# Fitting an antibody Fv to a LuxR-type DNA-binding domain

The target is an HTH luxR-type domain-containing protein from an unclassified Variovorax, a small helical domain of a family that typically binds DNA.

Target: MKTELTRRERDVLVLIVKGLNNKQIARELGLSFYTVKNHVGRLFDRINVASRLEAAVWYMQEGNTP

The binder is an antibody Fv, a VH paired with a VL. Residues are numbered straight along each chain as shown.

Starting design: VH: QVQLQESGPGLVKPSETLSLTCTVSGGSDDLERVLFGWIRQPPGKGLEWIGSIDVSGFTSYNPSLKSRVTISVDTSKNQFSLKMNSMTAADTAVYYCARDDDDDDDDEEGETSVYFQYWGQGTLVTVSS VL: QSALTQPPSVSGAPGQRVAISCTGSSANTRVPKIIHWYQQLPRTAPKLLIYGNNKRPSGVPDRFSGSQSGTSASLVITGLQPEDEADYFCQSLVRSLFILVFGTGTKVTVL

Structure prediction before any mutation:
């Protein structure tokens, strides 16, 4: 397995799949906007995606549910 | 109109600590989506990013400089600052402060990008032997 | 991990086209896919010229254009003018580390 997300990266991914934007994610998790933006960048790099849609597809292909 | 102005000493002795401050004026009072940065340029050379900070305390630093750099923000004074320890002649450069105002459309694309729309005029810091 | 390499210099006569390349790091580095460009006139601060690969801020003439292809990007100046004589830097974000990287810089000389 080459793709192992941190807990925070996984938390952010779940909220992306639920349709939250970065500002909403920051509010939901009690994080600053740039902290969320950093997690999104790390997450997209780790799972090799370029968009929120691709990230959601990746999430579903891994057998996960929101 | 956003304006940035660097201030601090133009001359620093070897092994001493550089302290620079950037004063931010104009622009929106909503700083939660603003990232501040420090960039330097040795005379006749290219640009080197030093680090960045936002008002919440998120920081990121150039790994080659991280051990001796601290960036801080004081929102009550509209200022952010750079401290760099153990200065040497190799640190002689023009030091710029800069600001990235994040695009509101970020939510639709999900792209992570940082670029600086606003720059100070720069301040030359010379490390004398 | 990432370096952005540019040619040290390019030159052209007024009215001609010049192109500046910005090449990314190794083949296993997929991101960042987004490159920005700055113009630095002599003895001045850098100025944002192109962002998001190909977008121009207000006030930047349409003779400046950018493109991106994989880990490589290009800035093109058409109709080269004497005032375009400056240094040009590309810049990106290493998403995995949240590290900003500037290119090595290109001096444009107008003959």
């Amino acid at each position: 397995m080459k793709t192992e997300l941190t807990r925070r990266e996984r938390d952010v991914l779940v909220l992306i799949v639920k349709g939250l934007n970065n500002k909403q994610i920051a509010r939901e998790l009690g994080l600053s906007f740039y902290t969320v933006k950093n997690h999104v960048g790390r997450l997209f790099d780790r799972i090799n995606v370029a968009s929120r849609l691709e990230a959601a597809v990746w999430y579903m292909q891994e057998g996960n549910t929101p | 109109q956003v304006q940035l102005q660097e201030s601090g000493p133009g001359l620093v002795k070897p092994s001493e600590t550089l302290s620079l401050t950037c004063t931010v004026s104009g622009g929106s009072d909503d700083l939660e989506r603003v990232l501040f940065g420090w960039i330097r340029q040795p005379p006749g050379k290219g640009l080197e990013w030093i680090g960045s900070i936002d008002v919440s305390g998120f920081t990121s630093y150039n790994p080659s400089l991280k051990s001796r750099v601290t960036i801080s923000v004081d929102t009550s004074k509209n200022q952010f600052s750079l401290k760099m320890n153990s200065m040497t002649a190799a640190d002689t450069a023009v030091y710029y402060c800069a600001r990235d105002d994040d695009d509101d459309d970020d939510d639709e694309e999900g792209e992570t990008s940082v670029y600086f729309q606003y720059w100070g005029q720069g301040t030359l810091v010379t490390v004398s032997s | 991990q990432s370096a952005l390499t540019q040619p040290p210099s390019v030159s052209g006569a007024p009215g001609q086209r010049v192109a500046i390349s910005c090449t990314g790091s190794s083949a296993n580095t997929r991101v960042p896919k987004i490159i920005h460009w700055y113009q630095q006139l002599p003895r001045t601060a850098p100025k944002l010229l192109i962002y998001g690969n190909n977008k121009r801020p207000s006030g930047v003439p349409d003779r400046f254009s950018g493109s991106q292809s994989g880990t490589s990007a290009s800035l093109v100046i058409t109709g080269l003018q004497p005032e375009d004589e400056a240094d040009y830097f590309c810049q990106s974000l290493v998403r995995s580390l949240f590290i900003l990287v500037f290119g090595t810089g290109t001096k444009v000389t107008v003959l």

Every structure here is modelled, and every verdict on binding is a computed one, drawn from how a structure prediction model scored the interface; nothing was measured.

The starting design sat on a helical face of the target, with VH over F33, Y34 and K37 and VL over G41 to D45. In CDR-H1, R33 lay against F33 and its backbone hydrogen-bonded to Y34, while L35 packed on Y34. In CDR-H2, D54 and F58 also leaned on Y34, F58 reached T35 and N38, and S56 hydrogen-bonded to S32. In CDR-H3, D102 packed on F33 and formed a salt bridge with K37. In CDR-L3, R95 packed on G41 and F44 and hydrogen-bonded to the backbone of V49, S96 met R42 and D45, and F98 covered N38.

## 1. VH E32I and VL R95Y

This design put isoleucine at E32 in CDR-H1 and tyrosine at R95 in CDR-L3. It ranked lower than the working design, which stayed as it was. E32 had only brushed F33 and Y34, and I32 kept just a light touch on F33. R95 had more to lose: Y95 still packed on G41 but gave up F44 and the hydrogen bond to V49's backbone. A new hydrogen bond from VH D100 to Y34 did not make up the difference. The shorter, uncharged tyrosine probably could not replace arginine's reach, though the two edits were not separated.

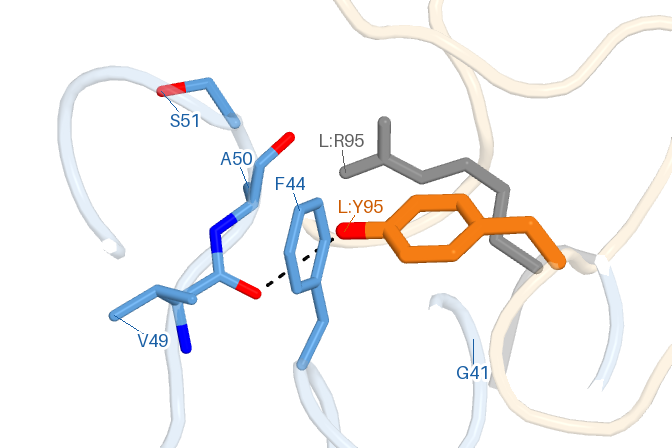
Close-up of VL R95Y, old side chain gray, new one orange and target residues G41, F44, V49, A50 and S51 blue, with the old binder laid onto the new pose. Throughout, dashed lines are the polar contacts of just the one model drawn; some don't hold up in repeat predictions, and the text doesn't count them.

## 2. VH D54T and VH D100R

Here D54 in CDR-H2 became threonine and D100 in CDR-H3 became arginine. The pair is expected to hurt binding, so neither edit was kept. In the working design D54 packed on Y34, and D100 only grazed the same tyrosine. The model could not place either new side chain with confidence, so there are no new contacts to compare. One possible reason is that both edits removed negative charge facing a target rich in lysine and arginine.

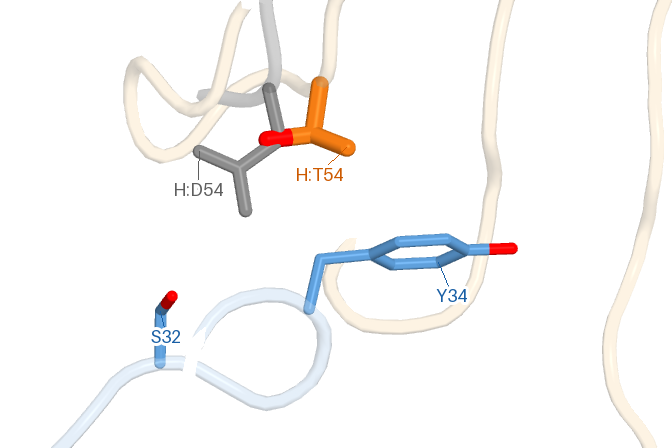
Close-up of VH D54T, with target residues S32 and Y34.

## 3. VL R95E

R95 was tested again, alone this time, as glutamate. It is expected to be a much weaker binder, and the working design stood. The arginine's packing on G41 and F44 and its bond to V49's backbone had no trustworthy replacement, because the pose around E95 was uncertain. Reversing the charge close to the target's D45 likely set two acids near each other.

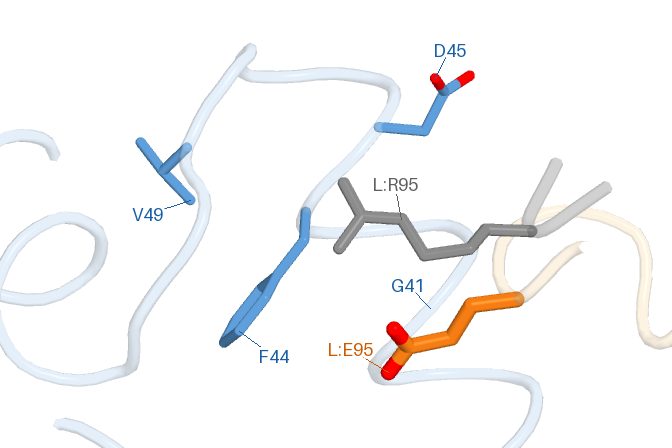
Close-up of VL R95E, with target residues G41, F44, D45 and V49.

## 4. VL N28K

This edit placed a lysine at N28 in CDR-L1. It ranked level with the working design and was not carried forward. Neither the asparagine nor the lysine made a steady contact with the target, which fits the flat result.

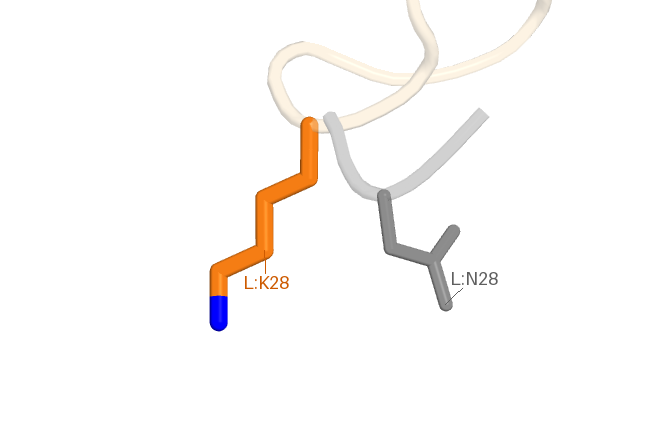
Close-up of VL N28K, the old binder laid onto the new pose, with no target residue close enough to be drawn.

## 5. VH R33G and VL R30G

Two arginines became glycines, R33 in CDR-H1 and R30 in CDR-L1. The design ranked lower, and both arginines stayed. G33 kept the backbone hydrogen bond to Y34 but, having no side chain, lost the packing on F33. R30 had no steady contact before or after. Elsewhere, VH F58 let go of N38 and VL S96 let go of D45, while VH D100 gained a hydrogen bond to Y34. The bare glycine at 33 is the likelier cost, but the pairing leaves that unproven.

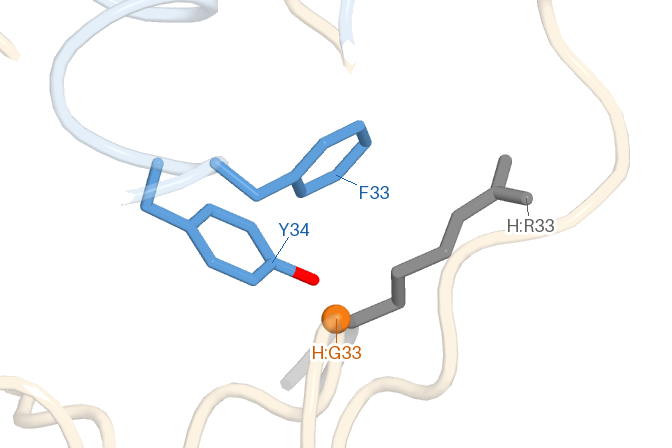
Close-up of VH R33G, with target residues F33 and Y34.

## 6. VH L35V, VH D106W, VH G110E and VL R30H

Four edits came together: L35V in CDR-H1, D106W and G110E in CDR-H3, and R30H in CDR-L1. The combination is expected to reduce affinity by a large margin, and the working design held. L35 had packed on Y34; D106 lightly touched N22, and G110 lightly touched V40, F44 and R52. None of the four replacements was placed confidently. Putting bulk at 106 and 110 may have disturbed the loop, but nothing here says which edit did the damage.

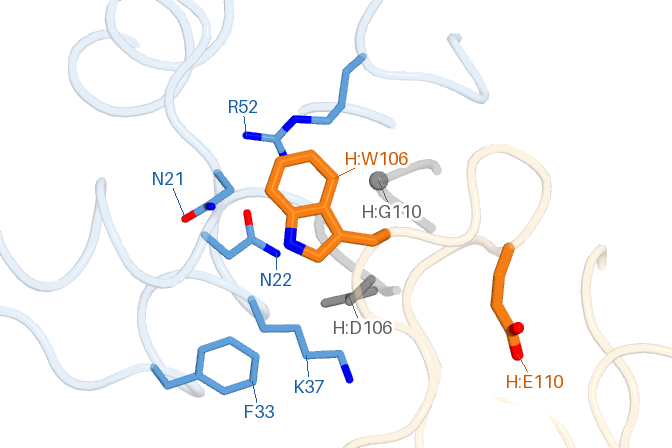
Close-up of VH D106W and G110E laid onto the earlier design's pose, with target residues N21, N22, F33, K37 and R52.

## 7. VH R33G, VH D107L, VL R95M and VL L97Y

This design combined R33G in CDR-H1, D107L in CDR-H3, and R95M and L97Y in CDR-L3. It ranked far lower than the working design and was set aside. R33's packing on F33, D107's hydrogen bond to N21 and R95's contacts with G41, F44 and V49 were all put at risk at once; L97 had no steady contact to lose. The new pose was too uncertain to read. Methionine cannot carry arginine's charge, which may have mattered, but the blame cannot be divided.

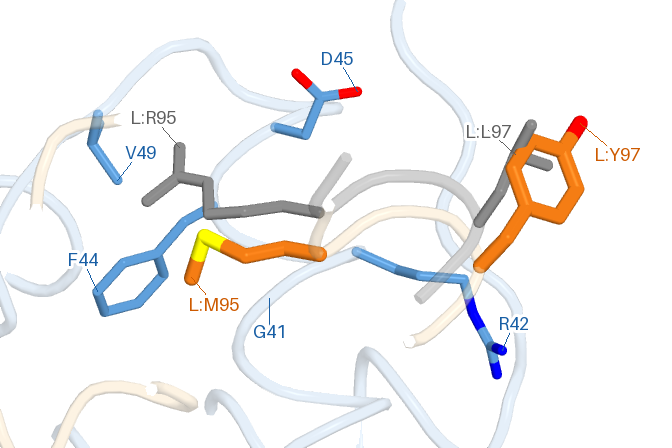
Close-up of VL R95M and L97Y, with target residues G41, R42, F44, D45 and V49.

## 8. VH L35E, VH D106P, VL S96L and VL F98L

The next four were L35E in CDR-H1, D106P in CDR-H3, and S96L and F98L in CDR-L3. This is expected to be a far weaker binder, so the working design was unchanged. L35 had packed on Y34, S96 had packed on D45 with a backbone hydrogen bond to R42, and F98 had covered N38. No replacement settled into a reliable position. A charged glutamate in place of a greasy leucine against Y34 is a plausible problem, though only one of four.

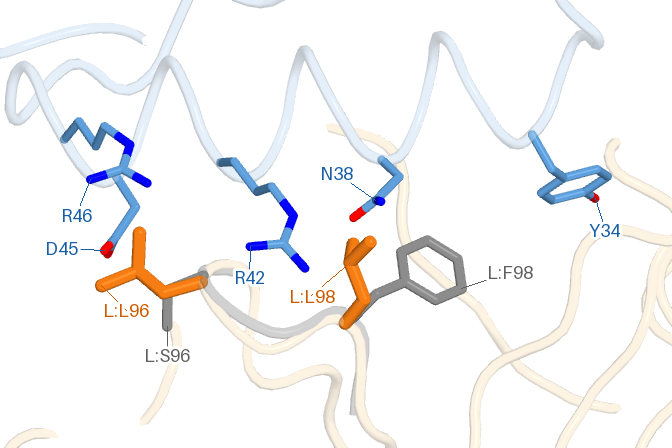
Close-up of VL F98L and S96L laid onto the earlier design's pose, with target residues Y34, N38, R42, D45 and R46.

## 9. VH R33N

Asparagine replaced R33 by itself. The edit is expected to hurt binding, and arginine stayed. N33 kept the backbone hydrogen bond to Y34 but no longer packed on F33. D54 gained a hydrogen bond to S32, and D100 gained one to Y34, yet the ranking still fell. The smaller side chain probably left F33 less well covered.

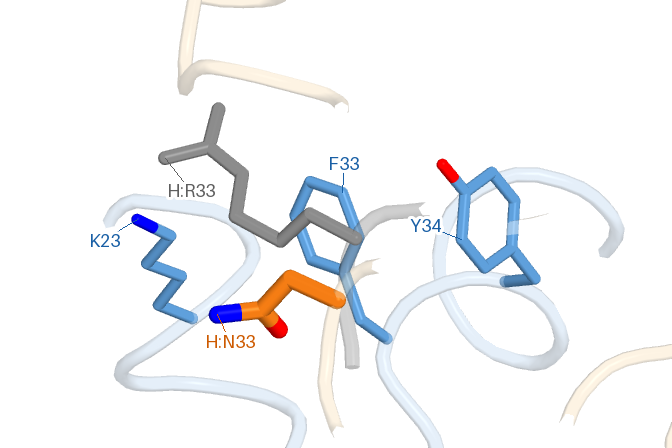
Close-up of VH R33N, with target residues K23, F33 and Y34.

## 10. VL S96I

S96 in CDR-L3 became isoleucine. The design ranked lower, and serine was kept. I96 held the backbone hydrogen bond to R42 but moved its packing from D45 to R42 and R46. A greasy side chain among charged residues is likely a poor match, and D100's new hydrogen bond to Y34 did not rescue it.

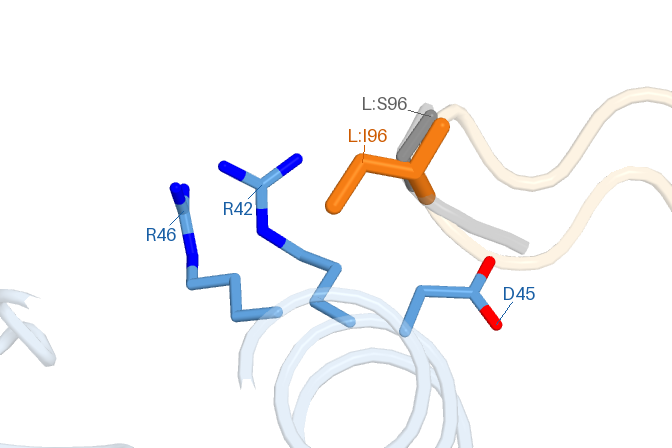
Close-up of VL S96I, with target residues R42, D45 and R46.

## 11. VH R33N and VH F58L

R33N returned, joined by F58L in CDR-H2. Together they are expected to make a weaker binder, and neither was adopted. N33 packed on F33 this time but lost its backbone bond to Y34. L58 kept Y34 and T35 but dropped N38, perhaps because leucine is smaller than phenylalanine. VH D100 and VL F98 picked up contacts with Y34 and K37. Since R33N had already ranked lower alone, F58L's own share is unclear.

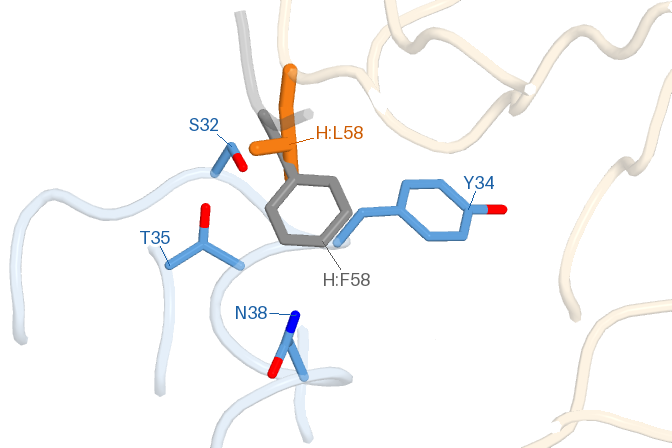
Close-up of VH F58L, with target residues S32, Y34, T35 and N38.

## 12. VL V31L

V31 in CDR-L1 became leucine, one greasy residue for another. The two designs were indistinguishable in rank, and valine stayed. Neither side chain steadily touched the target. VH R33 did gain packing on K23, with no visible benefit.

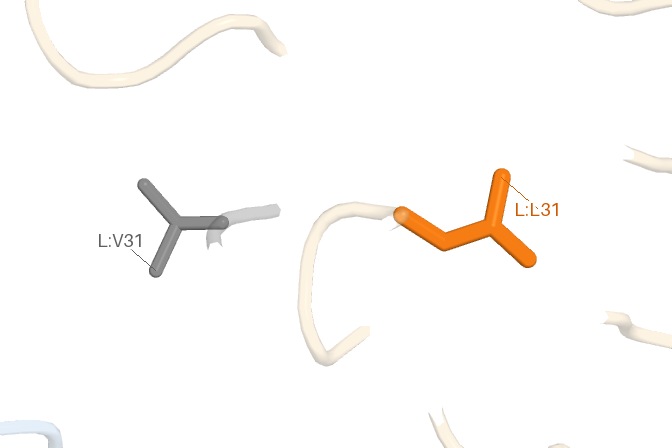
Close-up of VL V31L, the old binder laid onto the new pose, with no target residue close enough to be drawn.

## 13. VH R33N, VH D100H, VL N28K and VL L97S

This design joined R33N and D100H in VH with N28K and L97S in VL. It ranked higher, and all four edits entered the working design. H100 packed on Y34, where D100 had only grazed it; an aromatic ring beside a tyrosine is a sensible fit. S97 lightly touched N38, and F98 now reached Y34. Against that, N33 lost the packing on F33, and S113 lost its backbone bond to K37. R33N had ranked lower alone and N28K level, so the gain probably came from D100H, L97S or the combination.

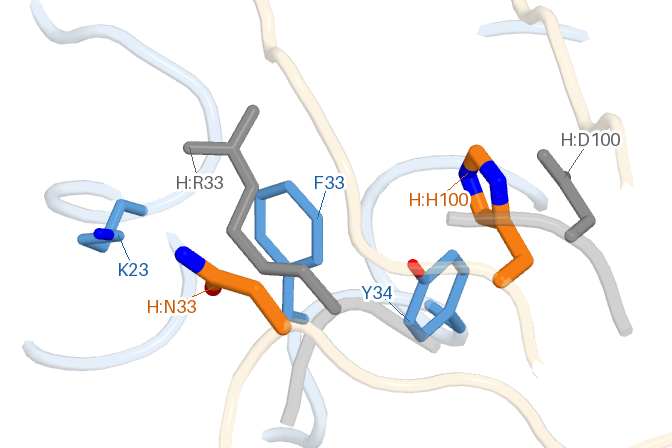
Close-up of VH R33N and D100H, with target residues K23, F33 and Y34.

## 14. VH N33E and VH T112V

Now N33 became glutamate, and T112 in CDR-H3 became valine. The pair is expected to enhance affinity, and both were carried forward. E33 formed a salt bridge with K23, packed on K23 and F33, and kept the backbone hydrogen bond to Y34. V112 made only light contact with K37 and G41, where T112 had packed on K37. An acid facing a lysine is the likeliest reason for the gain, but the edits were never tested apart.

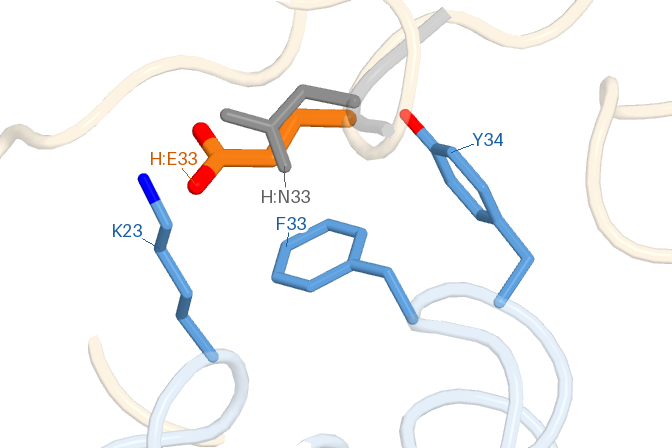
Close-up of VH N33E, with target residues K23, F33 and Y34.

## 15. VL R30S

R30 in CDR-L1 became serine. The ranking barely moved, and arginine stayed. In the working design R30 now formed a salt bridge with D45, and S30 lost it. That the loss cost so little suggests this charge pair contributed little to the predicted binding.

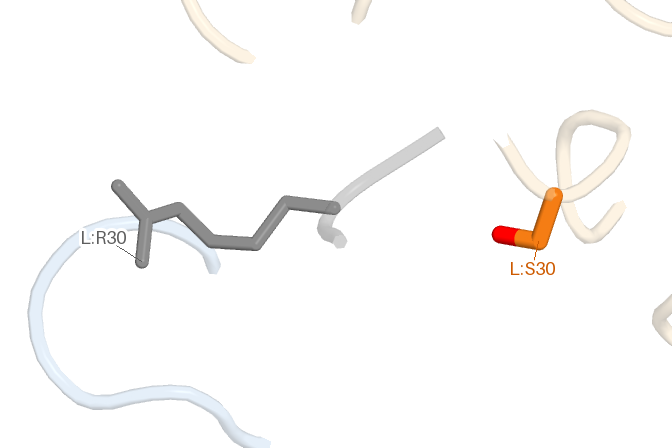
Close-up of VL R30S, the old binder laid onto the new pose, with no target residue close enough to be drawn.

## 16. VH F58L and VH D102Y

F58L came back, paired with D102Y in CDR-H3. The design ranked lower, and both original residues stayed. Y102 packed on K23, F33, Y34 and K37 and made a backbone hydrogen bond to Y34, but the salt bridge between D102 and K37 was gone. L58 kept Y34 and exchanged N38 for T35. Losing the charge pair may have outweighed the added packing, though F58L could share the cost.

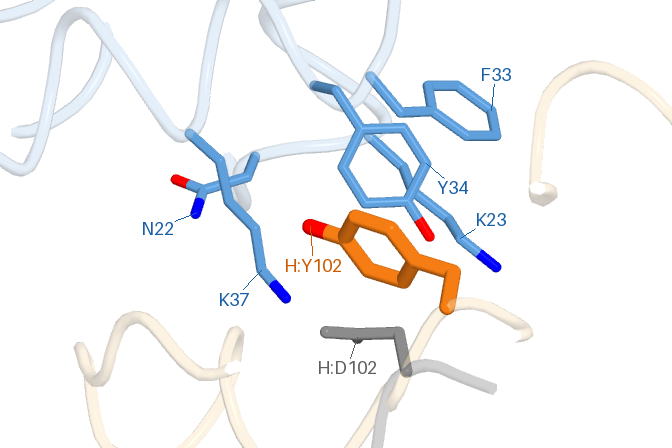
Close-up of VH D102Y, with target residues N22, K23, F33, Y34 and K37.

## 17. VL K33I

K33 in CDR-L1 became isoleucine. It ranked higher and joined the working design. Neither residue steadily touched the target, so the contacts do not explain the gain.

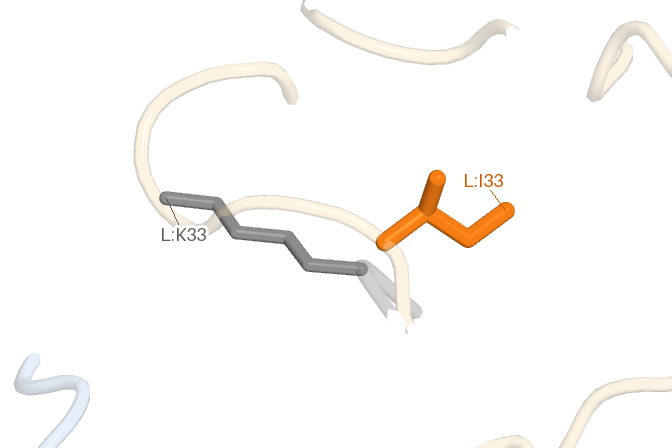
Close-up of VL K33I, with no target residue close enough to be drawn.

## The final design

The last working design was the best overall, and it is expected to be a far stronger binder than the starting design. It carried R33E, D100H and T112V in VH, and N28K, K33I and L97S in VL.

Final design: VH: QVQLQESGPGLVKPSETLSLTCTVSGGSDDLEEVLFGWIRQPPGKGLEWIGSIDVSGFTSYNPSLKSRVTISVDTSKNQFSLKMNSMTAADTAVYYCARHDDDDDDDEEGEVSVYFQYWGQGTLVTVSS VL: QSALTQPPSVSGAPGQRVAISCTGSSAKTRVPIIIHWYQQLPRTAPKLLIYGNNKRPSGVPDRFSGSQSGTSASLVITGLQPEDEADYFCQSLVRSSFILVFGTGTKVTVL

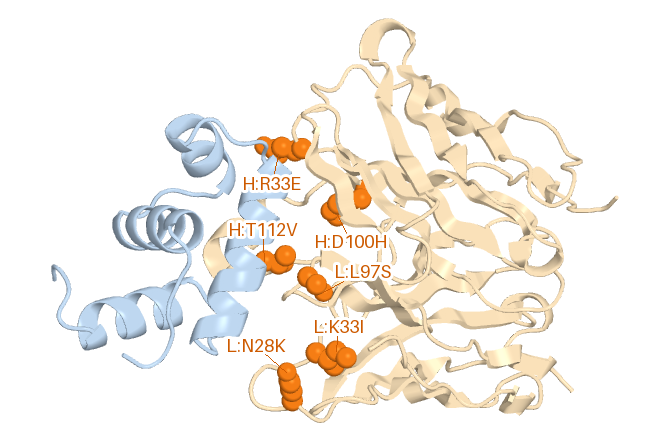
The whole final complex, target pale blue and binder pale orange, with the side chains that differ from the start as orange spheres.

## What this target wants from a binder

The predictions favor a VH that covers F33 and Y34 while placing acids near the lysines. At VH 33, glutamate suited K23 and F33 best; glycine and asparagine gave up ground when they replaced arginine, although asparagine was tolerated alongside other edits. At VH 102, aspartate paired with K37, and the one swap tried, made beside F58L, ranked lower. VH 100 seems to welcome an aromatic such as histidine against Y34, though that edit was never isolated.

Around Y34, the predictions favor keeping L35, D54 and F58 in VH. Every design that changed one of them ranked lower, but always with other edits present.

In VL, R95 is the clearest position to keep. Glutamate alone ranked far lower, and tyrosine and methionine fared badly in company. In the final pose R95 formed a salt bridge with D45 and hydrogen bonds to the backbones of F44 and V49. S96 is best left small and polar beside D45, and F98 best left aromatic over Y34 and N38, though F98 was only tested within a group.

CDR-L1 was more forgiving: positions 28, 30 and 31 took single edits with little change, while isoleucine at 33 helped for reasons the contacts do not show. The main things to avoid are an acid at VL 95, a greasy residue at VL 96, and several simultaneous changes to residues already holding the interface.